# Recognizing a loop on a bacterial 4-vinyl reductase domain protein

An isoleucine in a surface loop, flanked by a methionine on one side and by serines and an aspartate on the other, marks this site on a bacterial 4-vinyl reductase (4VR) domain-containing protein. Facing it is a 76-residue helical minibinder. All structures and binding outcomes here are computed predictions, untested by experiment.

Target sequence: MAIFKAYSSNVEVNGETVLSVVNGVGVFKKQSIDILAKNGINDPKPGEWYSQQAWLDSFKEISEKIGAKTLNVIGKAIPANAKFPPDIDNIDKGLSAIDMAYHMNHRGGEIGHYTYTKTGDNSGKMVCTNPYPCEFDMGIIEAMAERFLPSDSIMVTVEHTDSHVCRKTGAESCTYVITW

Starting binder: RSERERVAERIRRYARENRFSPRQRRTLDRLAEAFFSGDLAALRRIQREARSNPELRPFARMIRQLLAMLERLRRQ

Structure prediction before any mutation:
Amino acid sequence: MAIFKAYSSNVEVNGETVLSVVNGVGVFKKQSIDILAKNGINDPKPGEWYSQQAWLDSFKEISEKIGAKTLNVIGKAIPANAKFPPDIDNIDKGLSAIDMAYHMNHRGGEIGHYTYTKTGDNSGKMVCTNPYPCEFDMGIIEAMAERFLPSDSIMVTVEHTDSHVCRKTGAESCTYVITW
Amino acid sequence: RSERERVAERIRRYARENRFSPRQRRTLDRLAEAFFSGDLAALRRIQREARSNPELRPFARMIRQLLAMLERLRRQ
Repeated sequence: MAIFKAYSSNVEVNGETVLSVVNGVGVFKKQSIDILAKNGINDPKPGEWYSQQAWLDSFKEISEKIGAKTLNVIGKAIPANAKFPPDIDNIDKGLSAIDMAYHMNHRGGEIGHYTYTKTGDNSGKMVCTNPYPCEFDMGIIEAMAERFLPSDSIMVTVEHTDSHVCRKTGAESCTYVITW
Repeated sequence: RSERERVAERIRRYARENRFSPRQRRTLDRLAEAFFSGDLAALRRIQREARSNPELRPFARMIRQLLAMLERLRRQ
């Protein structure tokens, strides 16, 4: 599976998702808006839907200009600014909710998954089968884990597993080990 | 607010919000102070204490995290 390639041409993403990234790039916001327009996304607005492939083409170009560290920061901003239902009150529920939020922000076909599995008292595994870049996904996972970090933990570590199982090298998914 | 200050306050809040023995509470205070002041040697001494004292072993993971975080911050 290729990063930045939609599962089908019918998949759409909402304007809220596009804007969360564009508003997160700081000084590159105007350039990002120009890139969106170049790819057919003019003046993105909440409540509207856009071709996921057009968005992924734009996001690829934006990511090439802003680099991996900034992608991680943008990914972190999404959970940090979100509101959560009261029943999402621990790290396992928070990490599991990423997949639900992902599906709420897309429509029109298969989009893959963020599949969370608890692996120990202070560890878990996330399998990402989706077209978004690794550094962005890691940011989302890191910030969600930090948002719901147990009181006896000080930090979260998110590590991409063996590079031989990576969407960049032709695998269907990437796997991240999360510890806290 | 600095990261050292934020983390030290998190440790102190943890100590206040849970039922710990007097020794455990004193150890959490020592961890917060050592991290706030950047005292790597103090953290390592407490780590050795926790390895040999079952009462302090519940803090072993936190101590490892504090050491890793302080080493990272000192490189910045």

That isoleucine is the target's Ile154, initially surrounded by binder Val7 from helix 1 and Met62, Leu66 and Met69 from helix 4. Binder Arg10, Arg61 and Gln65 hydrogen-bond to the loop's backbone. Each candidate is made from, and compared with, the best design so far, called the template. All mutations are in the binder.

## 1. V7A and R61L

If V7A and R61L are made, the binder is predicted to bind far worse. In the template, Val7 rests on target Ile154, while Arg61 forms a salt bridge with target Asp152 and hydrogen-bonds to Ser153 and the backbones of Asp152 and Trp180. Leucine cannot supply these polar links and alanine has less reach, which may explain why the candidate cannot be reliably placed. The template stands.

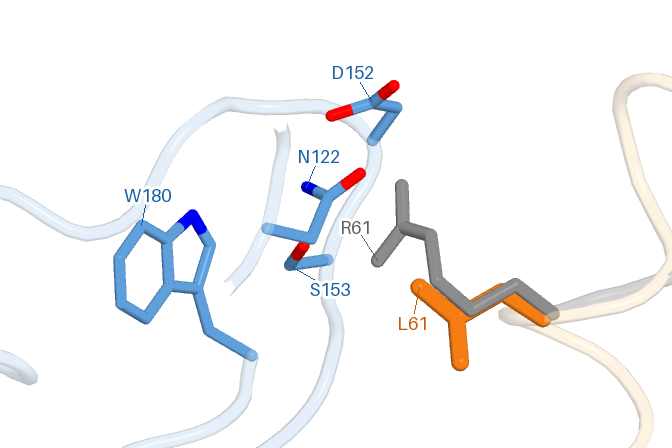
R61L is laid onto the template's pose near target Asn122, Asp152, Ser153 and Trp180, with the old side chain gray, the new one orange and target residues blue. In every panel, a dashed line is a polar contact in that particular model; only those that persist from model to model count as bonds in the text.

## 2. R10S, M62F and M69T

The candidate with R10S, M62F and M69T has far weaker predicted binding than the template and is dropped. No dependable complex emerges. Serine is probably too short to replace Arg10's bonds to the backbone of target Leu149, Pro150 and Ser153, while the other mutations reshape the packing around target Ile154.

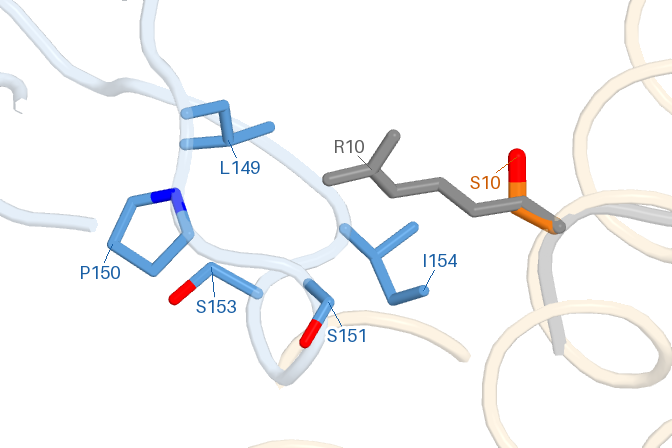
R10S is laid onto the template's pose beside target Leu149, Pro150 and Ser153.

## 3. F36A, M62H and R74L

F36A, M62H and R74L are expected to leave the binder better able to bind. Where Met62 only lay against target Asp152 and Ile154, His62 hydrogen-bonds to the Asp152 backbone and still touches Ile154. The pose shifts: binder Val7 moves to target Met155, and binder Arg10 trades its bonds to Pro150 and Ser153 for one to the Ile154 backbone and a salt bridge with target Glu146.

Binder positions 36 and 74 make no lasting target contact, so histidine is the likeliest contributor, though it is not tested alone. This candidate becomes the template.

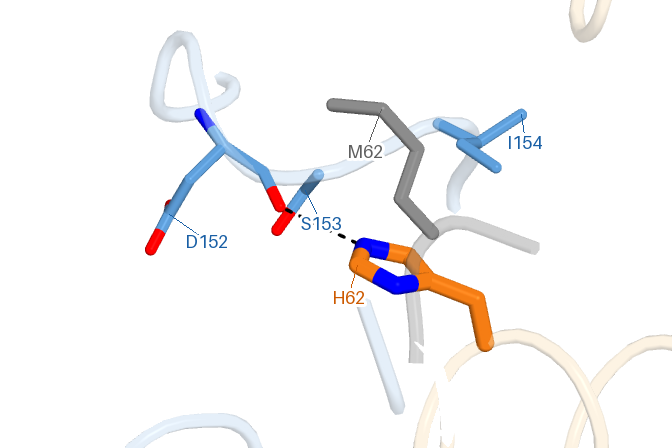
M62H is shown with target Asp152, Ser153 and Ile154.

## 4. H62G and M69L

With H62G and M69L in place, modelled binding is far worse, and neither is kept. Gly62 loses the bond to target Asp152 and only grazes Ile154, while Leu69 scarcely reaches target Met155. Binder Phe59 now meets Ile154, but Arg10 and Arg61 each lose a bond to the loop's backbone, suggesting a generally looser fit.

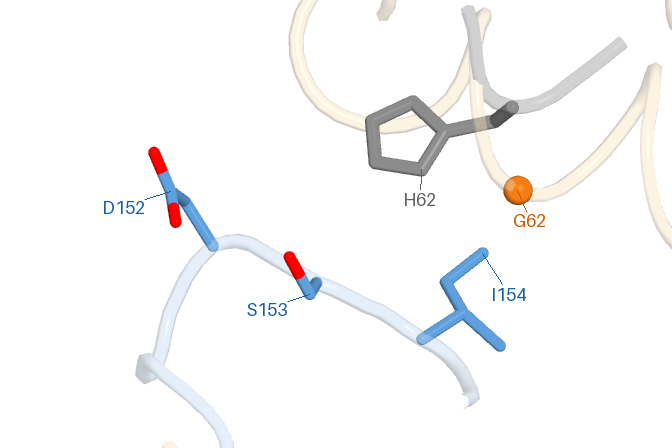
H62G is shown beside target Asp152, Ser153 and Ile154.

## 5. Y14F, N18H and Q65W

If Y14F, N18H and Q65W are introduced, binding is expected to be far weaker. The template's Tyr14 lies on target Asp152 and Ile154, its loop residue Asn18 brushes target Ser151, and its Gln65 hydrogen-bonds to target Thr157 and the Met155 backbone. Bulky tryptophan may fit that polar niche poorly, but without a trustworthy pose the cause is uncertain. The template is retained.

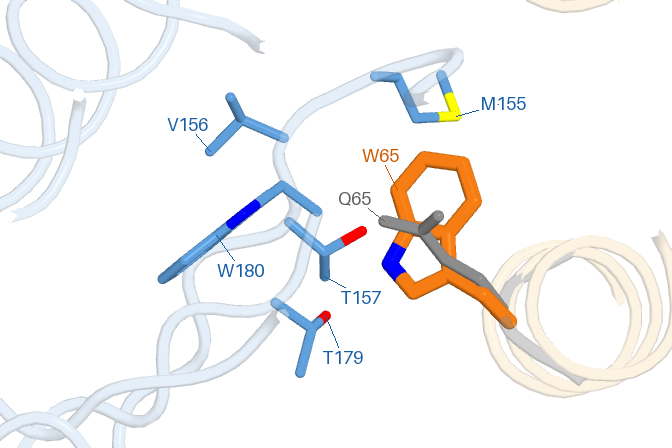
Q65W is overlaid on the template's pose near target Met155, Thr157 and Thr179.

## 6. R61A and Q65T

For the R61A and Q65T candidate, computed binding is far weaker than the template's. Alanine removes Arg61's network with target Asn122, Asp152, Ser153 and Trp180, and threonine may be too short to bridge target Met155 and Thr157 as glutamine does. The candidate finds no convincing placement and is set aside.

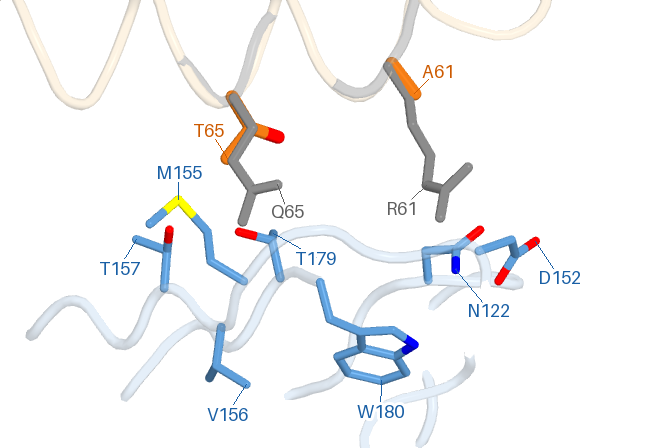
R61A and Q65T are overlaid on the template's pose near target Asn122, Asp152, Met155, Thr157 and Trp180.

## 7. D29A and S52A

D29A and S52A are predicted to leave the binder about as able to bind as before. These positions, in helices 2 and 3, have no persistent target contact with either side chain. Binder Arg72 gains contact with target Glu159 without evident benefit, and the template is unchanged.

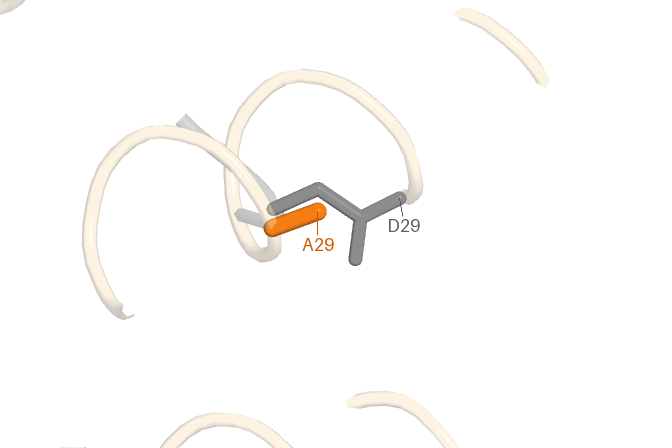
D29A is shown with no target residue close enough to draw.

## 8. R6Y and E17R

With R6Y and E17R in place, the binder is predicted to bind better. Both lie in helix 1. Tyr6 settles against target Met155, whereas Arg6 had no stable partner; position 17 stays out of steady contact. Aromatic rings pair well with methionine, making tyrosine the plausible source, although Arg17 could help through longer-range attraction to this acidic site. Binder Arg72 also meets target Glu159, as it does in candidate 7. Both mutations enter the template.

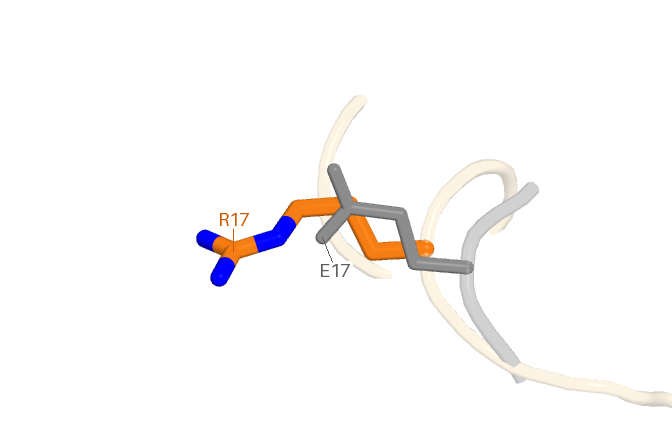
E17R is shown with no target residue within drawing distance.

## 9. Y6I, R10E and H62F

If Y6I, R10E and H62F are made, predicted binding becomes far worse. They remove the ring on target Met155, reverse the charge facing target Glu146, and eliminate the side-chain bond to the target's Asp152 backbone. Any of these could contribute to the lack of a credible complex, and none is carried forward.

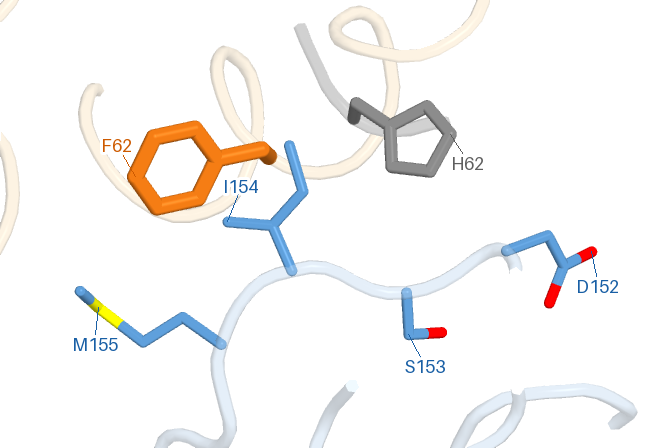
H62F is shown with target Asp152, Ser153, Ile154 and Met155.

## 10. R13Y, Y14W and H62V

The R13Y, Y14W and H62V candidate shows far weaker modelled binding and is discarded. In the template, Arg13 only skims target Glu146, but Tyr14 lies along target Asp152, Ser153 and Ile154. Tryptophan may crowd that stretch, and valine cannot reproduce His62's hydrogen bond. The pose is too uncertain to distinguish these explanations.

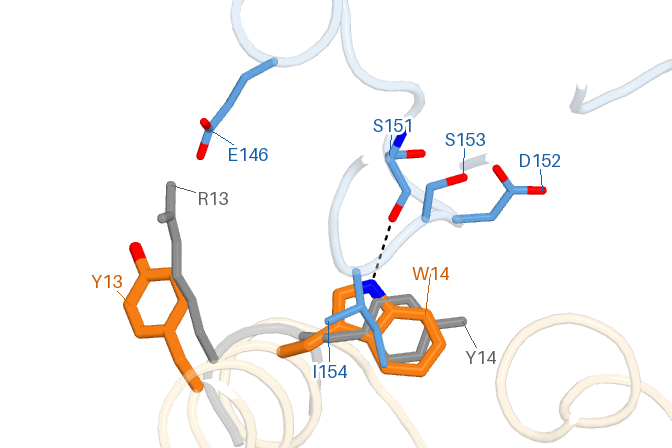
Y14W and R13Y are shown with target Glu146 and Ser151 through Ile154.

## 11. Y6F and R10I

Y6F and R10I are expected to leave the binder far less able to bind. Phe6 loses touch with target Met155. Ile10 contacts target Ile154 but gives up arginine's backbone bond and its salt bridge with Glu146. Binder Ile11 and Asn18 also release target Ile154 and Ser151, although Gln65 gains a bond to the target's Thr179 backbone. Nonpolar contact seems a poor substitute for arginine's polar links, and the template stays.

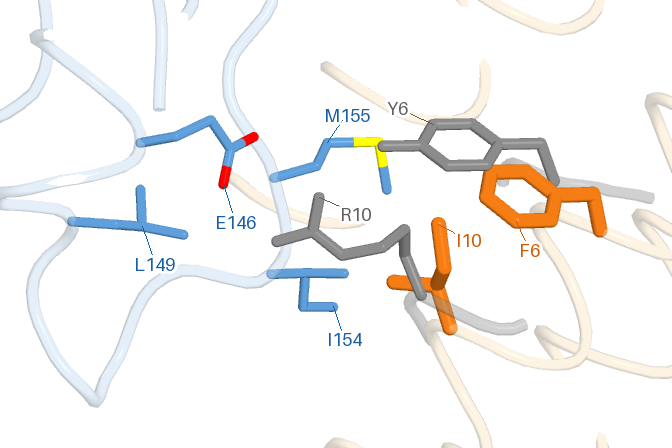
R10I and Y6F are shown with target Glu146, Leu149, Ile154 and Met155.

## 12. R10E, R13E and Y14K

With R10E, R13E and Y14K in place, computed binding is far worse. The binder adopts a different pose, in which Glu10 and Glu13 pair with target Lys69, and Lys14 pairs with target Glu142 and bonds to the Val156 backbone. These salt bridges apparently fail to repay the lost loop contacts, and Glu10 sits near the like charge of Glu142. The candidate is not kept.

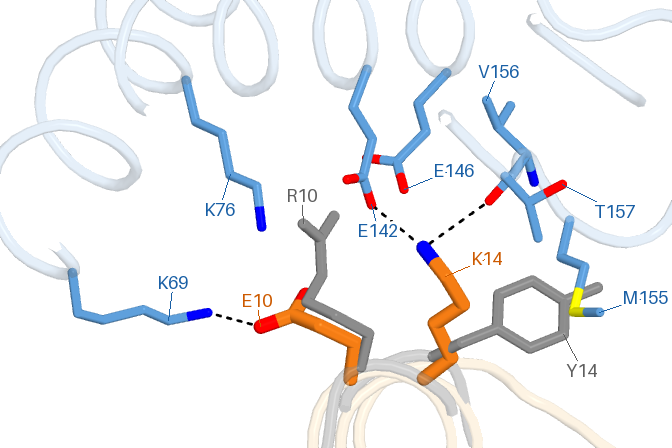
Y14K and R10E are shown with the old binder laid onto the new pose, near target Lys69, Glu142, Glu146 and Val156.

## 13. I11F and N18T

If I11F and N18T are made, the binder is expected to bind far worse. Phe11 still touches target Ile154, but Thr18 loses the bond to the target's Ser151 backbone. Although binder Gln65 gains packing with target Met155, Val7 and Arg10 lose theirs, and Tyr14 leaves target Ser153. The larger ring may wedge helix 1 away from the loop. The template holds.

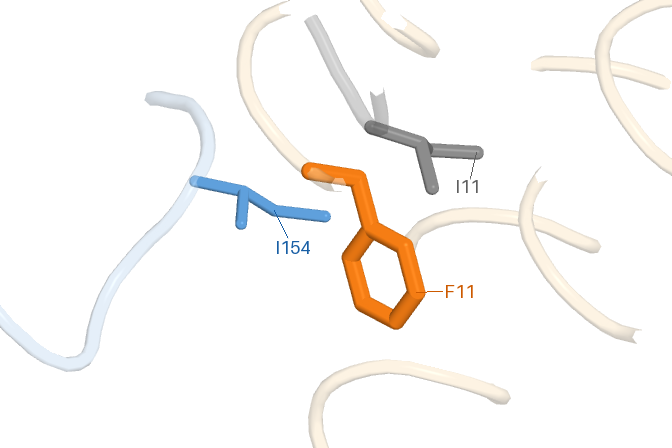
I11F is shown against target Ile154.

## 14. V7W and Y14L

The V7W and Y14L candidate has far weaker predicted binding than the template, which remains in place. Tryptophan may overfill valine's space beside target Met155, and leucine may cover target Asp152 through Ile154 less well than tyrosine. No reliable structure is available to check either idea.

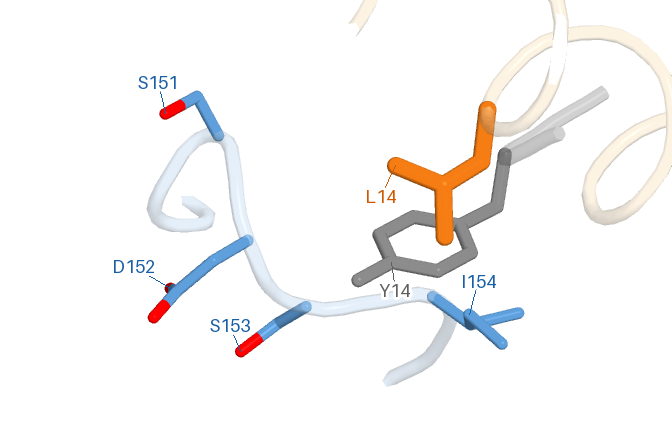
Y14L is shown beside target Ser151, Asp152, Ser153 and Ile154.

## 15. Y6I, R10E and Q65G

Y6I, R10E and Q65G are predicted to leave the binder less able to bind, and are not adopted. Ile6 and Gly65 disengage from the target, while Glu10 loses the Glu146 salt bridge and only brushes target Ile154 and Met155. Binder Arg61 loses its bond to target Asn122, and Arg72 leaves target Glu159. The decline is smaller than in candidate 9, suggesting that alongside Y6I and R10E, Q65G costs less than H62F.

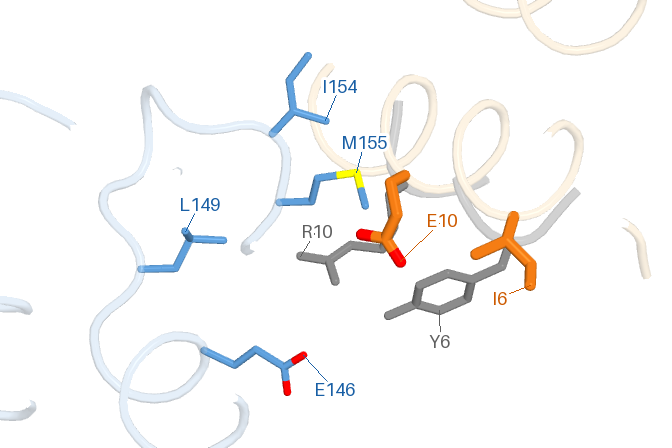
R10E and Y6I are shown with target Glu146, Leu149, Ile154 and Met155.

## The final design and what the target favors

The best design is candidate 8, carrying R6Y, E17R, F36A, M62H and R74L. Its interface is confidently modelled, and its predicted binding is far better than the starting binder's.

Final binder: RSEREYVAERIRRYARRNRFSPRQRRTLDRLAEAFASGDLAALRRIQREARSNPELRPFARHIRQLLAMLERLLRQ

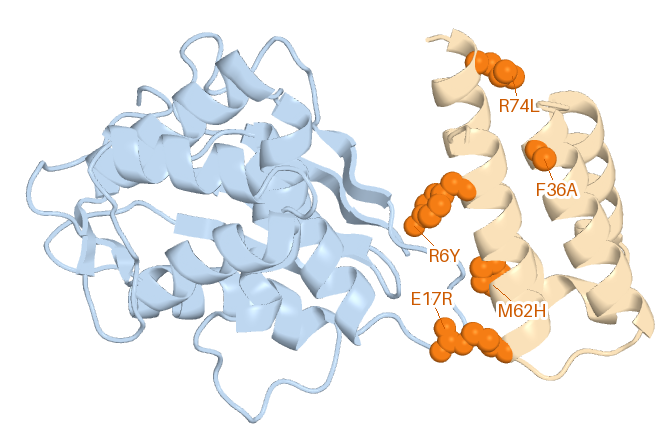
The final complex shows the target in pale blue and the binder in pale orange, with side chains that differ from the start as orange spheres.

The predictions favor a binder that covers the loop's nonpolar side chains while hydrogen-bonding to its backbone. Binder Tyr6, Val7 and Met69 gather around target Met155, and binder Ile11, Tyr14 and His62 around target Ile154. The binder's polar Asn18, His62 and Gln65 reach the target backbone at Ser151, Asp152 and Met155, respectively. Long, positive side chains complete the fit, with binder Arg10, Arg61 and Arg72 paired to target Glu146, Asp152 and Glu159.

Because the mutations come in groups, individual preferences remain inferences. With that caution, the predictions favor keeping arginine at binder positions 10 and 61, histidine at 62, glutamine at 65 and tyrosine at 6 and 14. They argue against negative charge at 10, large rings at 7, 11 or 65, and replacing backbone-bonding side chains with short or purely nonpolar ones.